# Substitutions in a nanobody against a Streptomyces helix-turn-helix protein

The target is a helix-turn-helix domain containing protein from Streptomyces.

Target sequence: MNPAPPAMPKGEPPSPQTLRKQYEAGATVQELVATSGLPYGTVQNRLRAAGTVMRTSWQTRRMREDVEARARLAARLRTLYDKHGATLDDLAAAAGKSKPAARRLLIEAGGRVRTTRQTIQIRSAASRAKQHKLAHWLRVRYEA

Starting nanobody, numbered sequentially along the chain: EVQLVESGGGLVQAGGSLRLSCVASGIGANVYAMAWYRQPPGNERDWVATIIGDRKEYADSVKGRFTVSRDNAKNTLYLQMNSLEPEDTATYYCWDLLNQIWGQGTLVTVSS

Here is the predicted structure of the unmutated complex.
Amino acid sequence: MNPAPPAMPKGEPPSPQTLRKQYEAGATVQELVATSGLPYGTVQNRLRAAGTVMRTSWQTRRMREDVEARARLAARLRTLYDKHGATLDDLAAAAGKSKPAARRLLIEAGGRVRTTRQTIQIRSAASRAKQHKLAHWLRVRYEA
Amino acid sequence: EVQLVESGGGLVQAGGSLRLSCVASGIGANVYAMAWYRQPPGNERDWVATIIGDRKEYADSVKGRFTVSRDNAKNTLYLQMNSLEPEDTATYYCWDLLNQIWGQGTLVTVSS
């Protein structure tokens, strides 16, 4: 057994407003207990004191599913953009979203929007690769 | 929720042609960013073609013989396969690049 010093949490306890902000972003009360080191009742009381509207277990699960679904979509849009050379218009069309929404999702996944020059370079590299394949084939076939 | 169903496979003689279809259904389904893959008997699934918007790309082994296309009004992806060879024998699958969903496949057998 550890000595019985005052129960000192690691780090400074969060304010009620900080707990509310984290809760409204999707954290459960149990997660707030784990990260804050505060007892469950204390976390509940601080959330209540901050005016937080508490979720049911069903609402909590749905909120997490929505967050996860958005993250998956964002990651998949990034793959289309980075790996398949899709444009922002392509992302928007494929996802059934506006161009600004698709751009936002790309950035959320850690993607970077290409400059006009980078877009031209991607298209030129693809065209050059096709030309290099043809030139290589012709060299092999018609030269010693 | 999105579902893909391939059709149009069958037995064809070498040199022949087939057109495969892949119909997308379900809420939010579309055929904007799609691919065709094939799995020869006893082998791994190989990439065949990709279409994203107006851009089309093909595996070297099928270039000039296969054409991918779509009909957005019908939510249908097509693969036109010409000059078929016995090496084209495989189960053909469509793949939704965004939703990461496979169809169930349609078998193409090319006889010599």
């Amino acid at each position: 057994m550890n000595p019985a010093p005052p129960a000192m949490p690691k780090g400074e306890p969060p304010s009620p407003q900080t707990l509310r902000k984290q809760y409204e972003a999707g954290a459960t009360v149990q997660e707030l207990v784990a990260t804050s080191g505060l007892p469950y009742g204390t976390v509940q009381n601080r959330l209540r004191a901050a005016g937080t509207v508490m979720r049911t277990s069903w609402q909590t699960r749905r909120m997490r599913e929505d967050v996860e679904a958005r993250a998956r979509l964002a990651a998949r849009l990034r793959t289309l953009y980075d790996k398949h050379g899709a444009t922002l218009d392509d992302l928007a069309a494929a996802a059934g979203k506006s161009k600004p929404a698709a751009r936002r999702l790309l950035i959320e996944a850690g993607g970077r929007v290409r400059t006009t020059r980078q877009t031209i370079q991607i298209r030129s590299a693809a065209s050059r690769a096709k030309q290099h394949k043809l030139a290589h084939w012709l060299r092999v076939r018609y030269e010693a | 929720e999105v579902q893909l169903v391939e059709s149009g496979g069958g037995l064809v003689q070498a040199g022949g042609s087939l057109r495969l279809s892949c119909v997308a259904s379900g809420i939010g389904a579309n055929v904007y960013a799609m691919a065709w893959y094939r799995q020869p008997p006893g082998n791994e699934r190989d990439w065949v073609a990709t279409i994203i918007g107006d851009r089309k790309e093909y595996a070297d082994s099928v270039k000039g013989r296969f054409t991918v296309s779509r009909d957005n009004a019908k939510n249908t992806l097509y693969l036109q396969m010409n000059s078929l060879e016995p090496e084209d024998t495989a189960t053909y699958y469509c793949w939704d690049l965004l939703n990461q969903i496979w169809g169930q496949g349609t078998l193409v057998t090319v006889s010599s």

Every structure and outcome here is computed, not measured.

## Round 1: R55S

Q: The binder's Arg55, in CDR2, hydrogen-bonds to the backbone of target His84 and Gly85. What is the predicted binding consequence of R55S?

A: Greatly reduced binding, with no reliable pose. Serine is probably too short to reach that target loop.

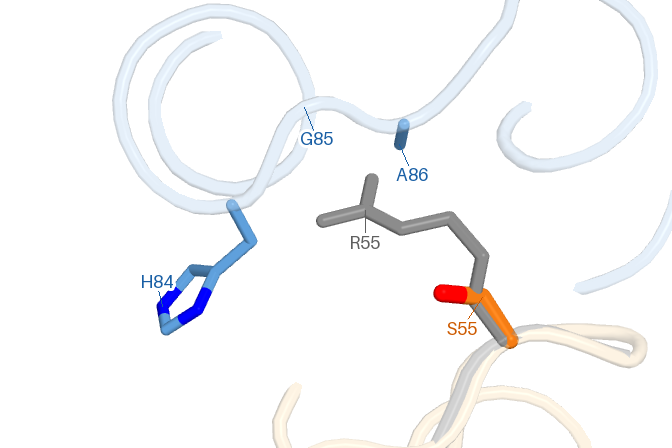
R55S laid onto the parent's pose near target His84 and Gly85, with the old side chain gray, the new one orange and target residues blue. Each close-up shows one of several predicted models, with close polar atoms joined by dashes; only those that persist from model to model count as bonds in the text.

## Round 2: L98R

Q: The binder's Leu98, in CDR3, nestles against target Leu73, Arg76, Leu77, Ala94 and Ala95. After L98R, is binding predicted to be more or less avid?

A: Far less avid, it seems. No dependable complex emerges, plausibly because a long, charged side chain suits this mostly nonpolar pocket poorly.

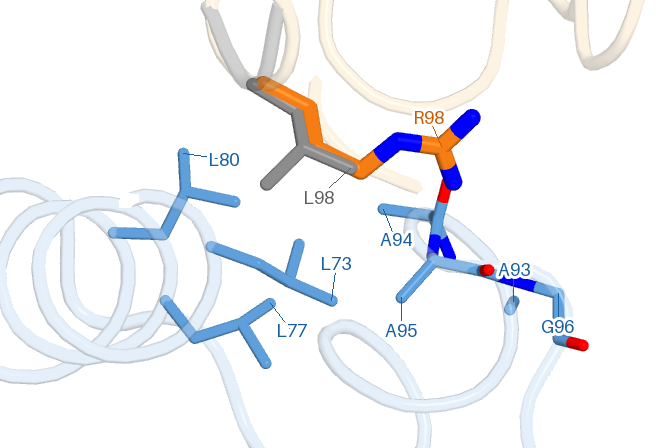
L98R laid onto the parent's pose near target Leu73, Leu77 and Ala94.

## Round 3: L98F

Q: L98F puts an aromatic ring where leucine meets the target's helices. Would it be worth keeping?

A: No, predicted binding declines steeply, and the binder's placement becomes uncertain. Phenylalanine is hydrophobic, but its rigid ring may not fit.

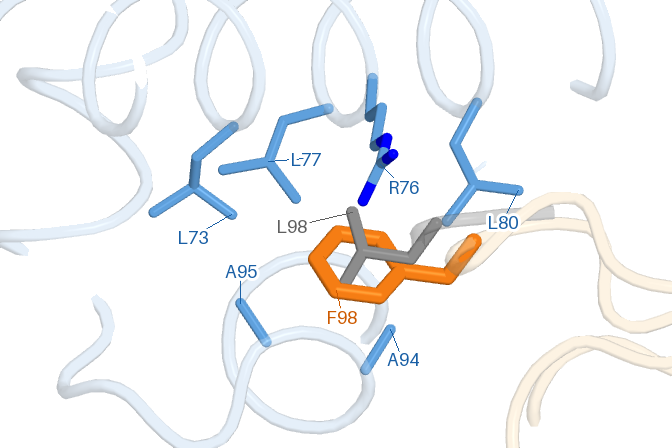
L98F beside target Leu73, Arg76, Leu77 and Ala94.

## Round 4: Y32L

Q: The binder's Tyr32, in CDR1, hydrogen-bonds to target Asp90 and lies against Asp90, Ala93 and Ala94. Does Y32L reduce predicted affinity?

A: Yes, greatly, leaving no trustworthy pose. Leucine cannot hydrogen-bond through its side chain, which likely matters beside a carboxylate.

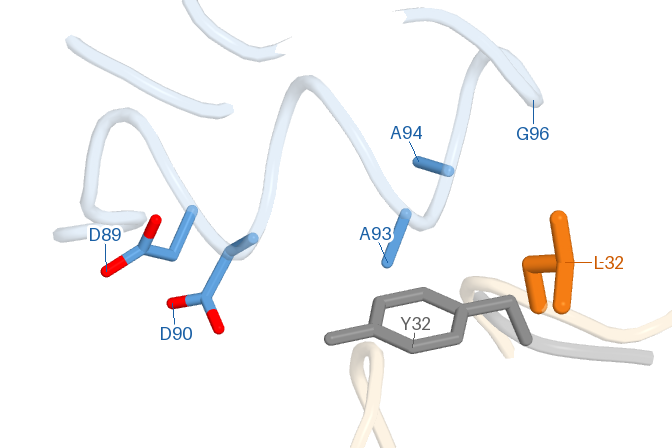
Y32L beside target Asp90, Ala93 and Ala94.

## Round 5: G53K

Q: The binder's Gly53, in CDR2, only grazes target Asp90. Does G53K leave the target bound more firmly than the parent sequence does?

A: No, much less firmly in the prediction, with no settled pose. Lysine could in principle pair with aspartate, but this loop may need glycine's small size or backbone freedom.

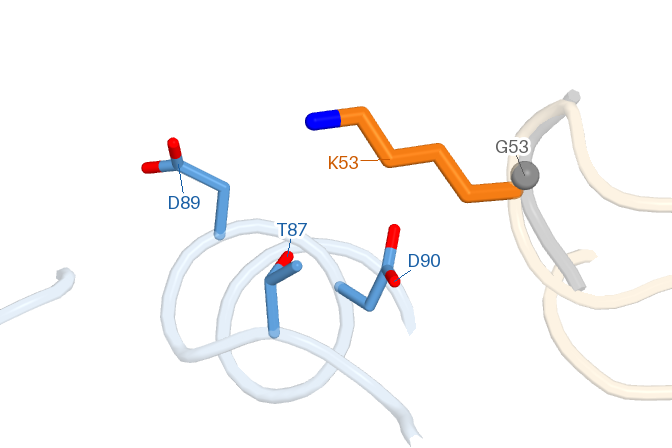
G53K laid onto the parent's pose near target Thr87, Asp89 and Asp90.

## Round 6: R55K

Q: R55K keeps the charge of the arginine that bonds to target His84 and Gly85. Which way would predicted binding move?

A: Downward, most likely, though less than with serine. The pose shifts, and Lys55 merely brushes His84. Charge alone seems insufficient: arginine's reach and multiple hydrogen-bond donors probably suit the target's backbone better.

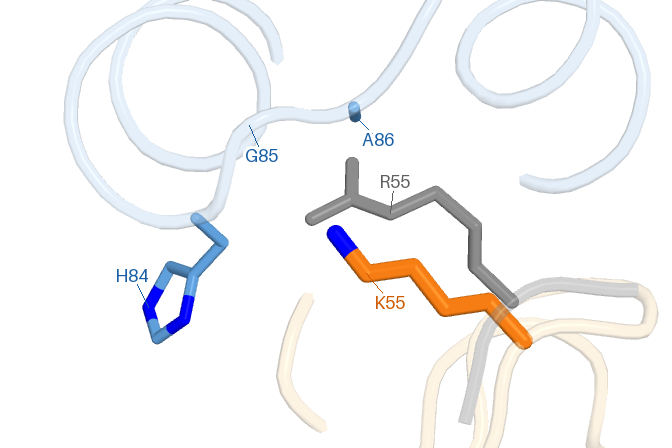
R55K beside target His84, Gly85 and Ala86.

## Round 7: A33D

Q: The binder's Ala33, in CDR1, rests on target Leu80. What is A33D predicted to do to binding?

A: Reduce it sharply, with no credible pose. Burying a carboxylate against leucine would be costly, and nearby target Asp90 may repel it.

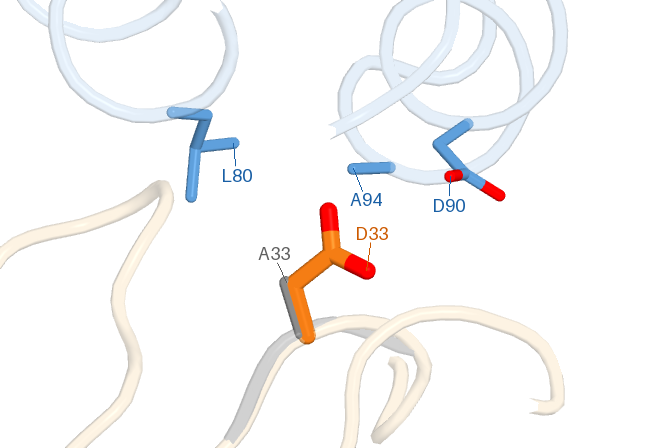
A33D laid onto the parent's pose near target Leu80, Asp90 and Ala94.

## Round 8: L98K

Q: L98K replaces the leucine touching target Leu73 and Leu77 with a slender, positive side chain. Is the modelled binding more or less avid?

A: Much less avid, and the docking is unresolved. Like arginine, lysine probably brings charge where it is poorly accommodated, close to target Arg76.

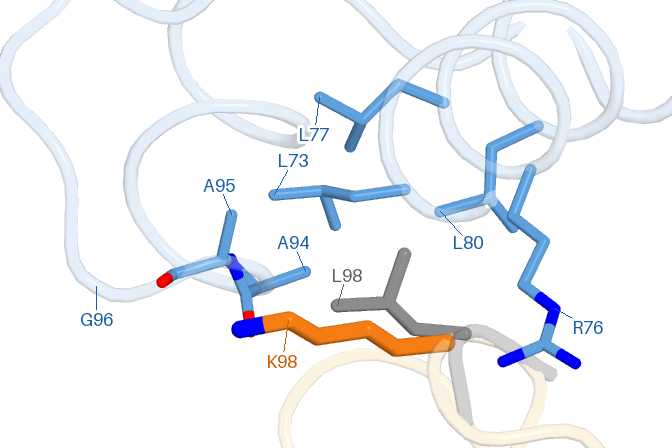
L98K laid onto the parent's pose near target Leu73, Arg76 and Leu77.

## Round 9: L98V

Q: L98V offers the pocket around Leu98 a smaller hydrophobic side chain. Is it worth adopting?

A: No, computed binding falls heavily, without a convincing pose. Valine may be too short to span the target's Leu73 and Ala94.

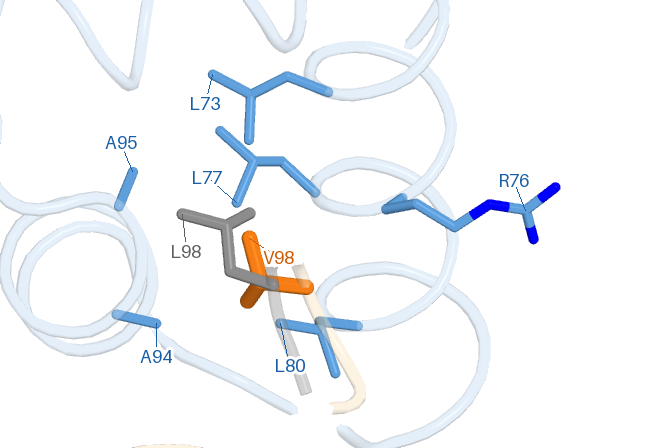
L98V beside target Leu73, Leu77, Ala94 and Ala95.

## Round 10: A33I

Q: A33I enlarges the binder's side chain facing target Leu80. Does it reduce predicted affinity?

A: Yes, though less than aspartate does. Ile33 touches target Leu80 and Ala94, and the pose shifts. Binder Asn30 now leans on target Ala94, binder Ile52 meets target Ala86, and the binder's Leu97 backbone bonds to target Arg76. However, binder Tyr32 loses its hydrogen bond to target Asp90. The extra bulk probably displaces the binder, so more contacts need not mean a better fit.

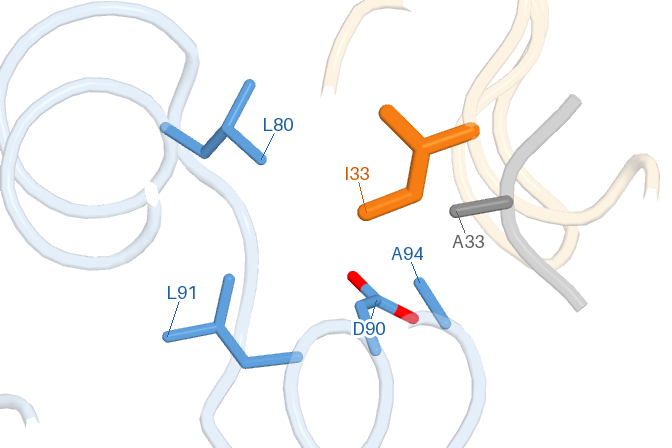
A33I beside target Leu80, Leu91 and Ala94.

## Round 11: L98E

Q: Among Leu98's target neighbours is the positive Arg76. Does L98E hold the target more firmly than the parent sequence does?

A: No, far less firmly by prediction, and no clear pose forms. Any attraction to Arg76 apparently cannot repay putting a charge among leucines and alanines.

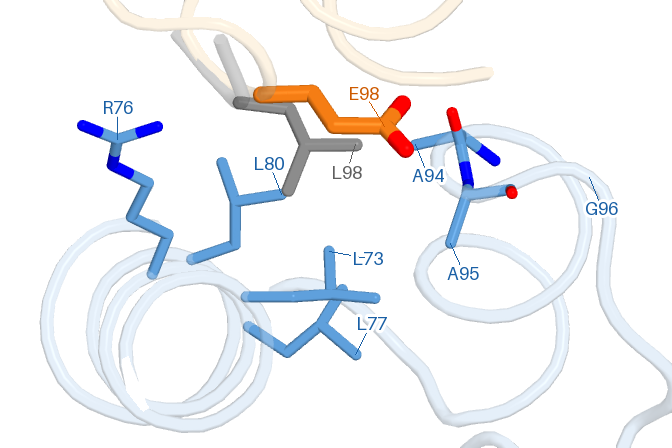
L98E laid onto the parent's pose near target Leu73, Arg76 and Leu77.

## Round 12: L98I

Q: L98I sets an isomer of leucine against the same target helices. In which direction is binding expected to move?

A: Steeply downward, again without a reliable pose. Isoleucine, like valine, branches next to the backbone, so the pocket seems to select for shape as well as hydrophobicity.

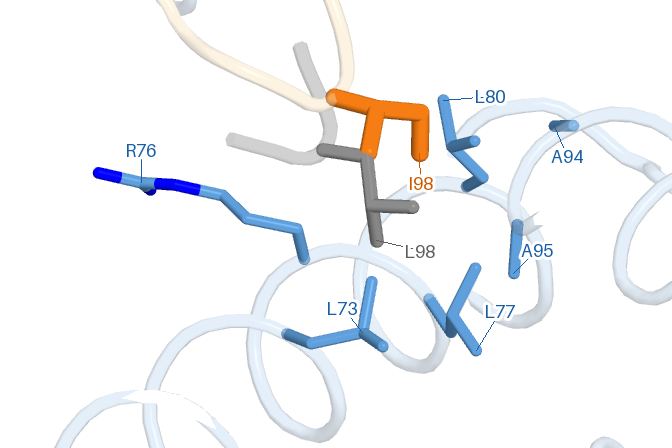
L98I beside target Leu73, Leu77, Ala94 and Ala95.

## Round 13: Y32N

Q: Y32N puts a small amide where tyrosine bonds to target Asp90 and covers Ala93 and Ala94. What is the predicted consequence?

A: Reduced binding, though less severely than with leucine. Asn32 keeps touching both alanines and bonds to Ala93's backbone, but loses Asp90. Elsewhere, binder Asp46 forms a salt bridge with target Arg139, while binder Trp47 and Glu57 contact target Ala135 and Gln131, respectively. Hydrogen bonding may partly compensate, but tyrosine's ring and hydroxyl together appear to fit best.

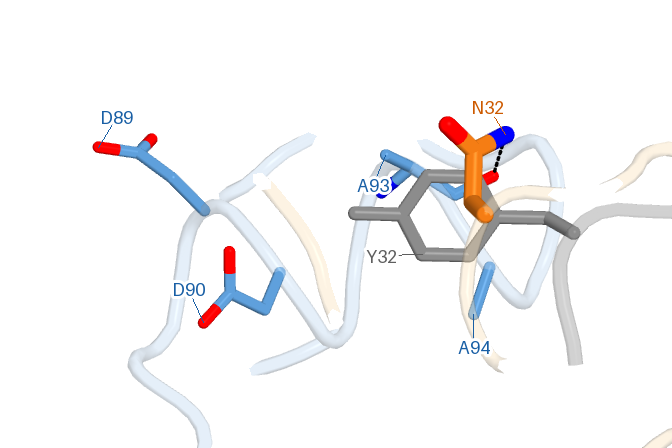
Y32N beside target Asp90, Ala93 and Ala94.

## Round 14: M34A

Q: The binder's Met34, in CDR1, makes no lasting contact with the target. After M34A, is predicted binding more or less avid?

A: More avid, it seems, and M34A joins the parent sequence. Ala34 makes no lasting contact either, so contacts do not explain the gain. The pose shifts, perhaps because this position usually points into the nanobody's core and can influence how CDR1 sits.

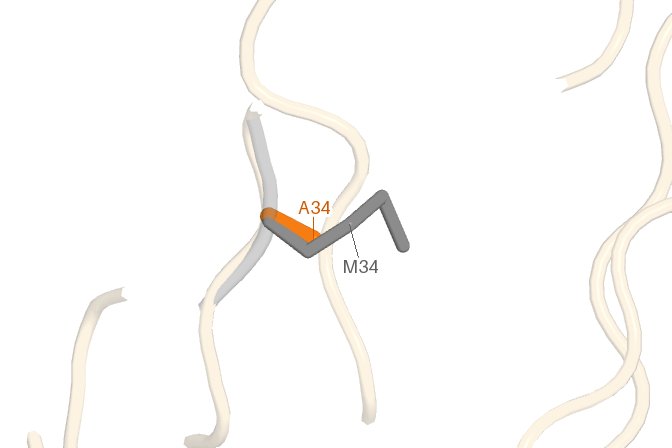
M34A, with the old binder laid onto the new pose and no target residue near enough to draw.

## Round 15: L97E

Q: The binder's Leu97, in CDR3, presses against target Leu80 and His84. Would L97E be worth adding to the parent sequence, which now carries M34A?

A: No, predicted binding declines. Glu97 hydrogen-bonds to His84 but gives up leucine's packing. Binder Thr50 gains a hydrogen bond to target Lys130, and binder Asp60 touches target Gln131, yet these apparently cannot replace the nonpolar contact.

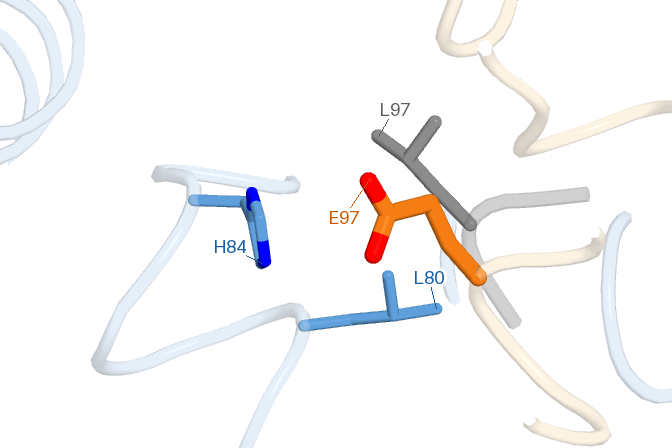
L97E beside target Leu80 and His84.

## Round 16: L97S

Q: L97S shortens the side chain lying on target Leu80 and His84. Does it reduce modelled affinity?

A: Yes, greatly, and no dependable pose remains. Serine probably supplies neither leucine's nonpolar surface nor glutamate's reach to His84.

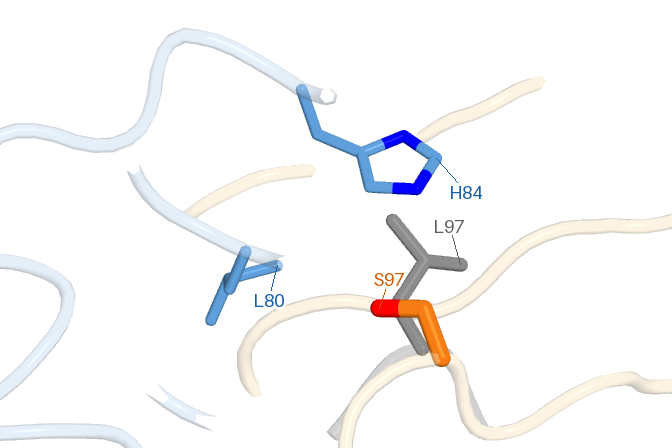
L97S laid onto the parent's pose near target Leu80 and His84.

## Round 17: A59H

Q: The binder's Ala59, in CDR2, makes only glancing contact with target Gln131. Does A59H leave the target bound more firmly than the parent sequence does?

A: Yes, more firmly in the prediction, and A59H is kept. His59 lies against Gln131 and hydrogen-bonds to its backbone, while binder Asp60 also gains contact with Gln131. A larger, polar side chain probably bridges a gap that alanine leaves open.

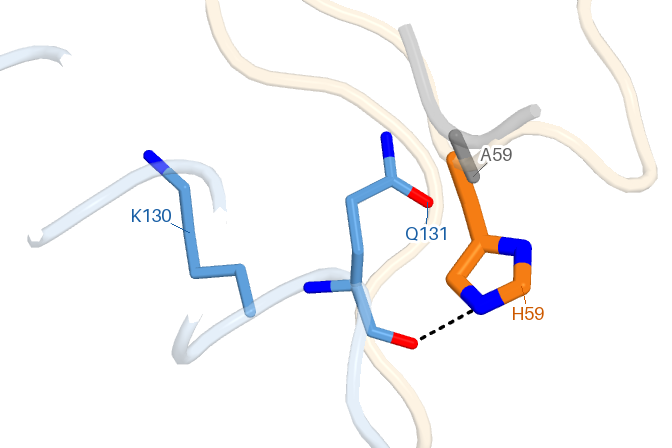
A59H beside target Lys130 and Gln131.

## The resulting design

The best design carries M34A and A59H. Its predicted binding is far better than the starting nanobody's, and its interface is modelled with confidence.

Final sequence: EVQLVESGGGLVQAGGSLRLSCVASGIGANVYAAAWYRQPPGNERDWVATIIGDRKEYHDSVKGRFTVSRDNAKNTLYLQMNSLEPEDTATYYCWDLLNQIWGQGTLVTVSS

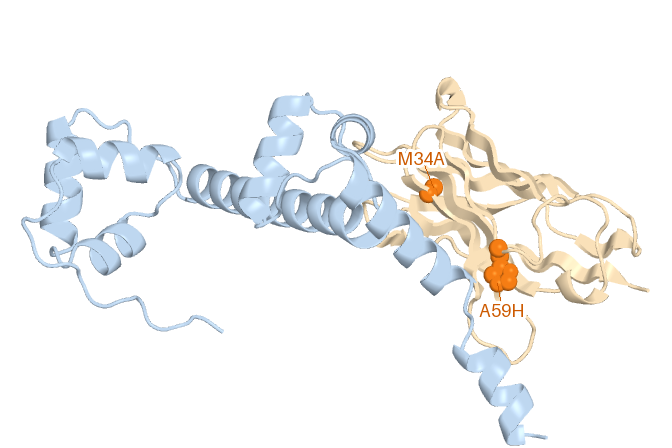
The final complex, with the target pale blue, the binder pale orange and the substituted side chains as orange spheres.

## What this target wants from a binder

The predictions favor nonpolar side chains of particular shapes against the target's helices: binder Leu98 at target Leu73, Arg76, Leu77 and Ala94, binder Leu97 at target Leu80 and His84, and the small binder Ala33 at target Leu80.

Around these they favor well-placed hydrogen bonds, from binder Tyr32 to target Asp90 and from binder Arg55 to the backbone of target His84. Arg55 keeps this bond in the final model despite lying near the like-charged target Arg123. Binder Asn30, never varied, bonds to the backbone of target Ala94.

Alanine is favored over methionine at binder position 34, apparently indirectly, and histidine over alanine at 59. His59 belongs to a second patch, where binder Trp47, Tyr58 and Asp60 also engage target Gln131, and binder Glu57 and Asp46 form salt bridges with target Lys130 and Lys133, respectively. Those neighbours' individual contributions are untested.

On the binder, the predictions argue against charge at 33, 97 or 98, serine at 97, extra bulk at 33 or 53, and shorter replacements for Tyr32 or Arg55. Even conservative substitutions at Leu98 are disfavored.